The target is bacterial protoporphyrinogen IX dehydrogenase [quinone].

Target sequence: MSKTLLLYSSVHGQTRKICDVMAKQLGALGQQVTMAAIDDAPDLADFDRVAIGASIRHGKHNPAVFDYIRQHQQQLESKANGFFSVSLVARKPEKNTPETNPYMQAFLAKTEWKPKQLAVFGGNLDYQGYGAMDRNIIRFIMWITKGPTDPNTCIEYTDWGKVQEFAEQLAAQTLISRAG

Starting binder: EIDYEKEFEKFVRENGIGLSEKFVKRLLLLLEELLPAAEARRIARGAFRFVSRYLEGKDPKEVRRIKRAFERFLQ

Co-folded model of the target and the binder:
Amino acid sequence: MSKTLLLYSSVHGQTRKICDVMAKQLGALGQQVTMAAIDDAPDLADFDRVAIGASIRHGKHNPAVFDYIRQHQQQLESKANGFFSVSLVARKPEKNTPETNPYMQAFLAKTEWKPKQLAVFGGNLDYQGYGAMDRNIIRFIMWITKGPTDPNTCIEYTDWGKVQEFAEQLAAQTLISRAG
Amino acid sequence: EIDYEKEFEKFVRENGIGLSEKFVKRLLLLLEELLPAAEARRIARGAFRFVSRYLEGKDPKEVRRIKRAFERFLQ
């Protein structure tokens, strides 16, 4: 039974939720799944597959994600591996692929790690999860761009079919043999 | 075509917002987080035009920091 590690860097919980769902999907595909926050990552040596999921805060992924990758690049590259980015920008069809998403492109430009698979997922909009200043600013931005402004709005932009496809691809990656 | 300067002014007035360096930095970060770059820049440009008029006569040091934040974002 293949062992899979899902590492997440989450601000408002959506990246963790994506990992929760992905873990169930991977389990149905015969994987033994461990989830951890990237700051609490277990030893990669114990796993055959690894995926890192990261959300956007302050226009970029958390520096801890880049620090982890730098420290563990060789181990990551030796395994079945993937990376996914979560952002509200990804709700827009023109920005919802690895090739078109500006945060994914910034990630690829900033790291030497070349993940074997990439995905971009939409985040969630939950006004009640923000402080008053941010809530008002977000309501303005949504209003001016014809998005939802009701302060009780809770919309999940995540395409769960794409999450399923990412899980299936990760489970199907050929393992780099250690049988030598 | 949306007049972003006018809509931003309306938002500030209706919500009683104090225009501070902190608020402007939050605005610019959230624009970058929520919107494609081209649209974020258009809205930021409109906001910058309003803020430049609104801050006349305010603390020159804070005004400079606010204007620099917009200028970095727009470059």

Every structure and binding outcome here is computed rather than measured.

## Variant 1

Q: What does L34→F, in the binder's second helix, do?

A: It outperforms the start in silico and becomes the incumbent. F34 keeps leucine's contacts with target L88 and I138 and its backbone hydrogen bond to R91, while trading I141 for L125 and M142. The larger ring probably fills this hydrophobic pocket more fully.

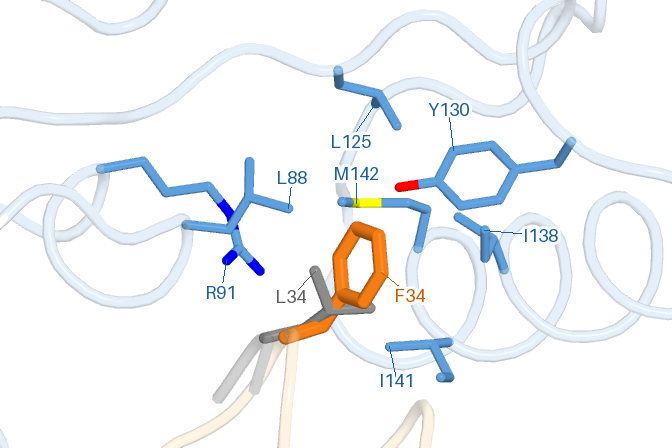
L34→F, with the old side chain gray, the new one orange, and target residues including L88, L125 and M142 blue. Dashes in these pictures mark polar contacts in a single prediction; a bond that most other predictions lack is treated as absent in the text.

## Variant 2

Q: How does F11→T, in helix 1, fare?

A: The prediction is about level, so the incumbent stays. Threonine loses target N136 but still touches F140, suggesting that a ring is dispensable here.

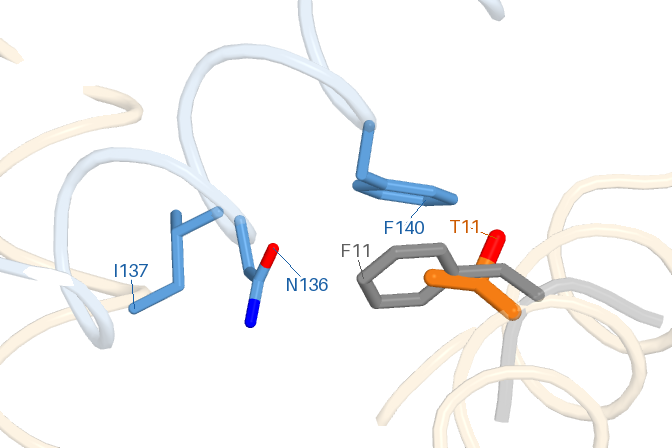
F11→T beside target N136, I137 and F140.

## Variant 3

Q: What follows from F11→T/L27→I/F34→T, across helices 1 and 2?

A: The variant is predicted to bind worse and is dropped. T11 again loses target N136, while I27 retains target I137. T34 keeps its backbone bond and target I138, but loses L88, L125 and M142. An underfilled pocket is a plausible cause, though that change is not isolated.

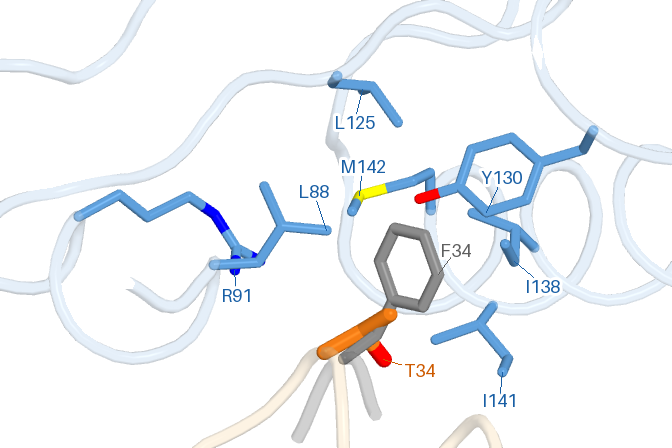
F34→T among target L88, L125, I138 and M142.

## Variant 4

Q: What about I2→F/F11→L/F23→N, in the opening loop and first two helices?

A: This set underperforms the incumbent in silico. F2 gains packing against target W143 and I144, but L11 loses target N136 and N23 loses target I137. A polar amide may suit the nonpolar surface facing position 23 poorly, although the effects cannot be separated.

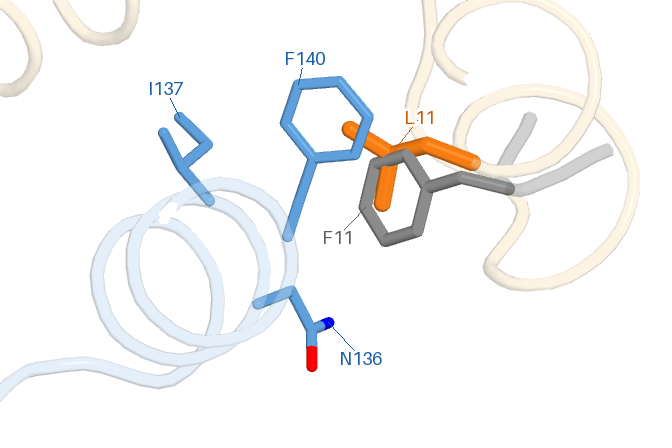
F11→L near target N136, I137 and F140.

## Variant 5

Q: How does R26→S, in helix 2, compare?

A: It roughly ties in the prediction and is not kept. Arginine's salt bridge to target D134 and contact with M133 give way to a hydrogen bond to D134. Binder E33 gains a salt bridge to target R57, which may compensate.

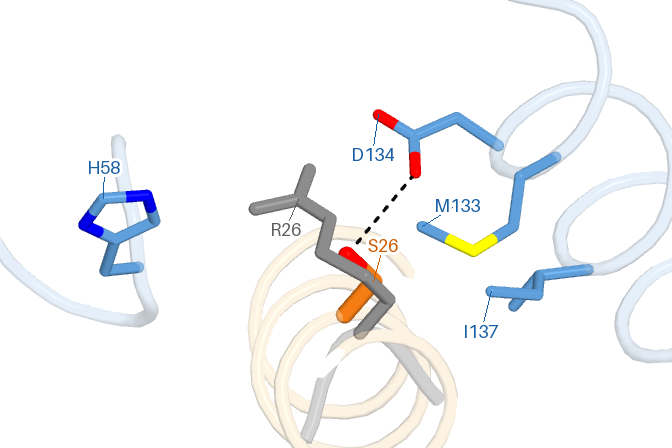
R26→S beside target H58, M133 and D134.

## Variant 6

Q: What happens with E7→L/L30→H/E33→D, in helices 1 and 2?

A: The variant comes out ahead in the prediction, and all three changes carry forward. L7 replaces a hydrogen bond to target W143 with nonpolar packing and keeps I144. H30 preserves leucine's contacts and adds a hydrogen bond to target D134.

Where E33 only grazed the target, the shorter D33 rests against target R57 and hydrogen-bonds to the backbone of H58 and G59. Carboxylates are good partners for a loop's backbone amides, but no single change can claim the gain.

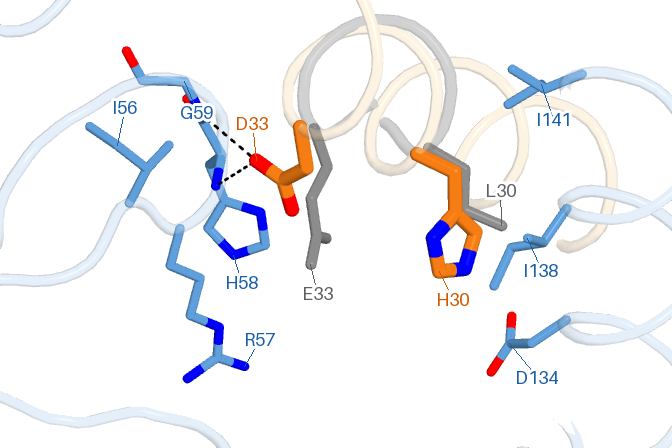
L30→H/E33→D with target R57, H58, G59 and D134.

## Variant 7

Q: Where does K22→R/L29→Q/L31→W, all in helix 2, land?

A: It is a far poorer predicted binder than the incumbent. R22 retains little contact with target M133, and Q29 still meets target H58. W31 reaches target F140 as well as I141, while binder Y4, L27 and F34 lose target I144, F140 and L125, respectively. Tryptophan's bulk may disturb the surrounding fit.

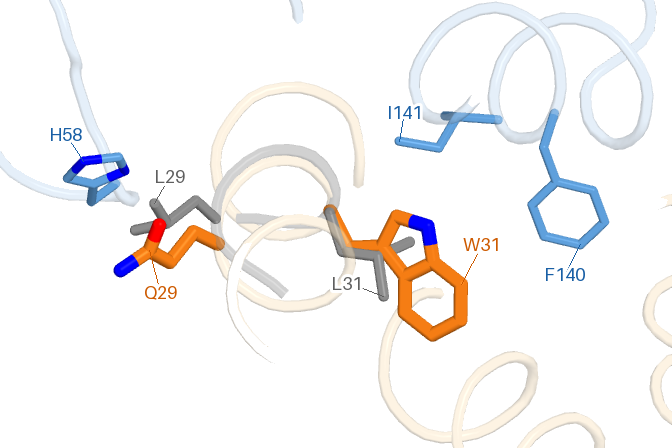
L29→Q/L31→W with target H58, F140 and I141.

## Variant 8

Q: What is the effect of F8→Y/K22→M/D33→L, in helices 1 and 2?

A: Predicted binding is much worse, so the incumbent stands. Y8 and M22 keep their predecessors' contacts. L33 touches target Y103 instead of R57, and its side chain cannot hydrogen-bond to H58 and G59. Binder E32 also loses its backbone bond to target Y103. Losing these polar anchors probably contributes.

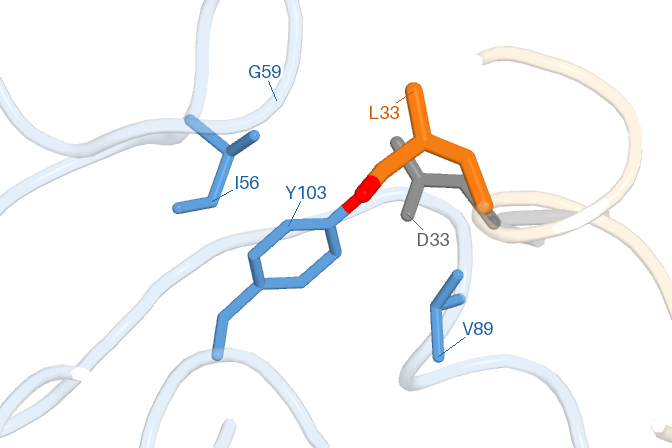
D33→L near target I56, G59 and Y103, with the old binder laid onto the new pose.

## Variant 9

Q: What does N15→Q, in helix 1, do?

A: The prediction hardly moves, and the change is set aside. Both amides merely brush target R139, with glutamine also skimming N136, as befits a peripheral position.

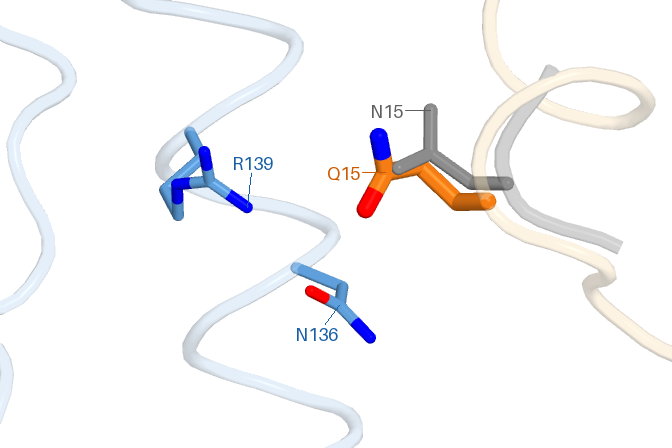
N15→Q beside target N136 and R139.

## Variant 10

Q: How does R26→K/L27→I/L31→I, along helix 2, perform?

A: It comes out far behind the incumbent in the prediction. K26 keeps the salt bridge to target D134, and I31 keeps target I141, but I27 loses target F140. Binder F23, F34 and I43 also shed contacts, while others appear. Beta-branched isoleucines may fit this helix less well, though the contacts do not clearly explain so large a drop.

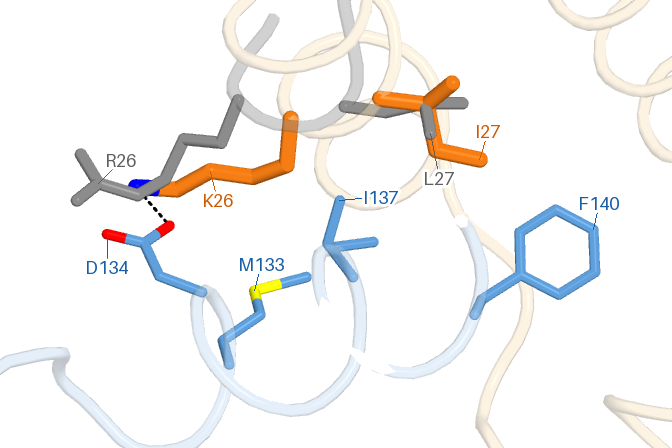
R26→K/L27→I with target M133, D134, I137 and F140.

## Variant 11

Q: What comes of F34→Y, at the end of helix 2?

A: Tyrosine underperforms in silico, so phenylalanine stays. Y34 gains a hydrogen bond to target Y130 but loses L125 and the backbone bond to R91. Accommodating a hydroxyl in this largely nonpolar pocket seems to cost more than the new bond returns.

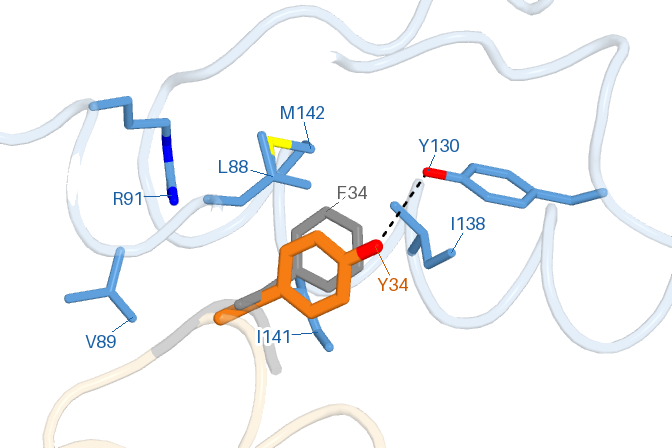
F34→Y among target L88, R91, Y130 and I138.

## Variant 12

Q: What about S20→T/L29→M/A37→P, in a loop, helix 2 and helix 3?

A: Predicted binding is essentially unchanged, and the incumbent remains. Position 20 has no lasting target contact either way, and M29 lies against target H58 as leucine did. P37 adds a contact with target P102, without a net benefit in this combination.

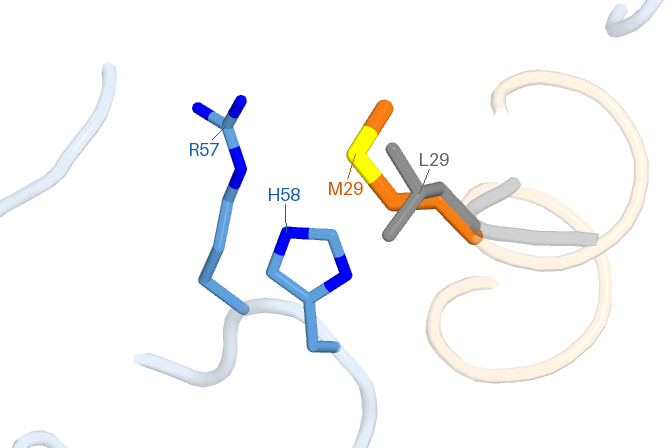
L29→M beside target R57 and H58.

## Variant 13

Q: How does F8→L/L31→T/F34→Y, in helices 1 and 2, fare?

A: It is predicted to bind far worse and is discarded. L8 and T31 still touch target F140 and I141, respectively. Y34 again bonds to target Y130, losing L125, M142 and the R91 bond. The drop exceeds that of tyrosine alone, suggesting an added cost from shrinking position 8, position 31 or both.

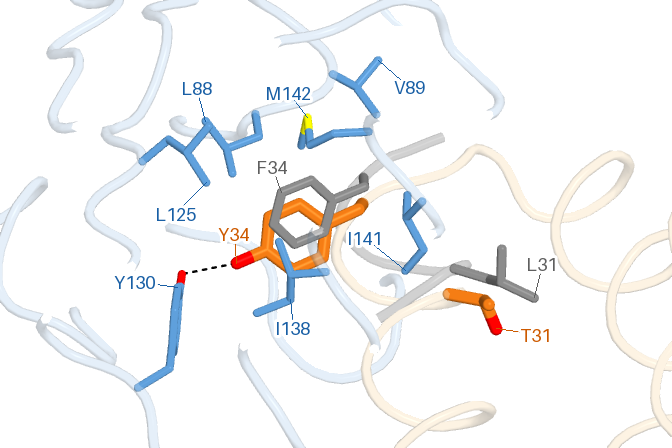
L31→T/F34→Y with target L125, Y130, I141 and M142.

## Variant 14

Q: What results from N15→Q/E32→A/A37→P, spread over the first three helices?

A: This is a better predicted binder and becomes the incumbent. Q15 stays peripheral, A32 gives up target H58 but keeps the backbone bond to Y103, and P37 meets target P102. Binder L35 gains target T145, although some packing against W143 and F140 disappears.

N15→Q was neutral alone and A37→P belonged to a neutral set, so E32→A or the combination may matter. No variant settles which.

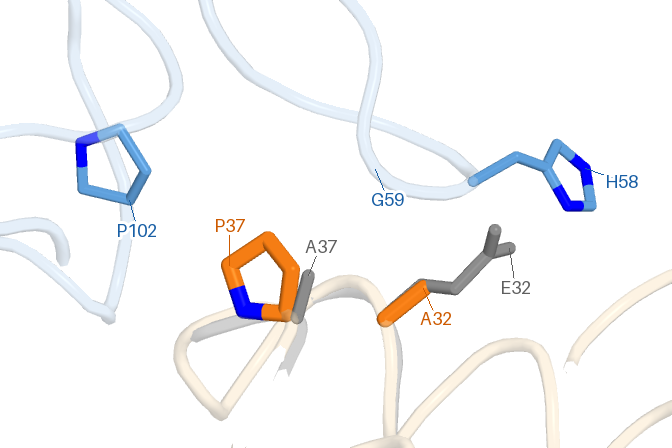
E32→A/A37→P with target H58, G59 and P102.

## Variant 15

Q: How does E14→G/L29→E/L74→I, in helices 1, 2 and 4, compare?

A: It runs about even in silico and is not adopted. Positions 14 and 74 make no persistent target contact before or after. E29 still meets target H58, so position 29 appears tolerant.

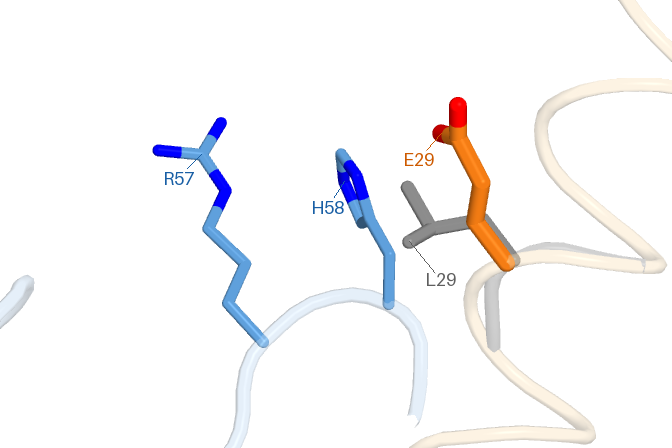
L29→E beside target R57 and H58.

## What the predictions favor

The overall best is variant 14: EIDYEKLFEKFVREQGIGLSEKFVKRLLLHLADFLPPAEARRIARGAFRFVSRYLEGKDPKEVRRIKRAFERFLQ

It carries E7→L/N15→Q/L30→H/E32→A/E33→D/L34→F/A37→P and is predicted to bind far better than the start, with a confidently modelled interface.

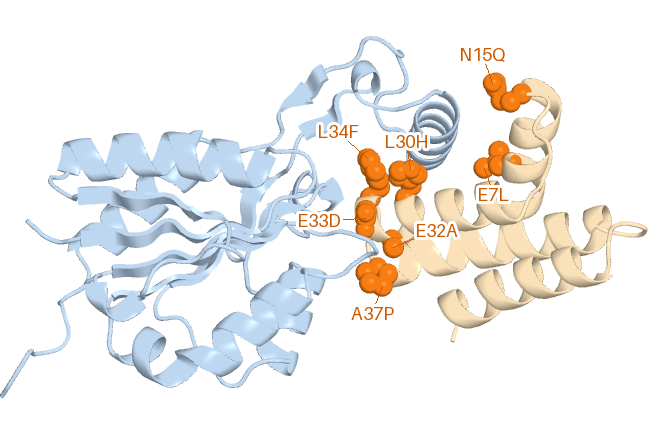
The final complex, with the target pale blue, the binder pale orange and side chains that differ from the start as orange spheres.

The predictions most clearly favor phenylalanine at binder position 34, in the pocket of target L88, L125, I138 and M142. They also favor designs with hydrophobic side chains at binder 4, 7, 8, 23, 27, 31 and 35, covering the target's helical face from M133 to T145. Polar anchors complete the interface: H30 against target D134, and D33 against the backbone of target H58 and G59. These anchors, like L7, A32 and P37, are supported only in combination.

Binder positions 11, 15, 26 and 29 tolerate some substitution. The predictions argue against tyrosine at 34 and, less certainly because the changes came in groups, against threonine at 34, leucine at 33, asparagine at 23, and bulky or beta-branched replacements for L31.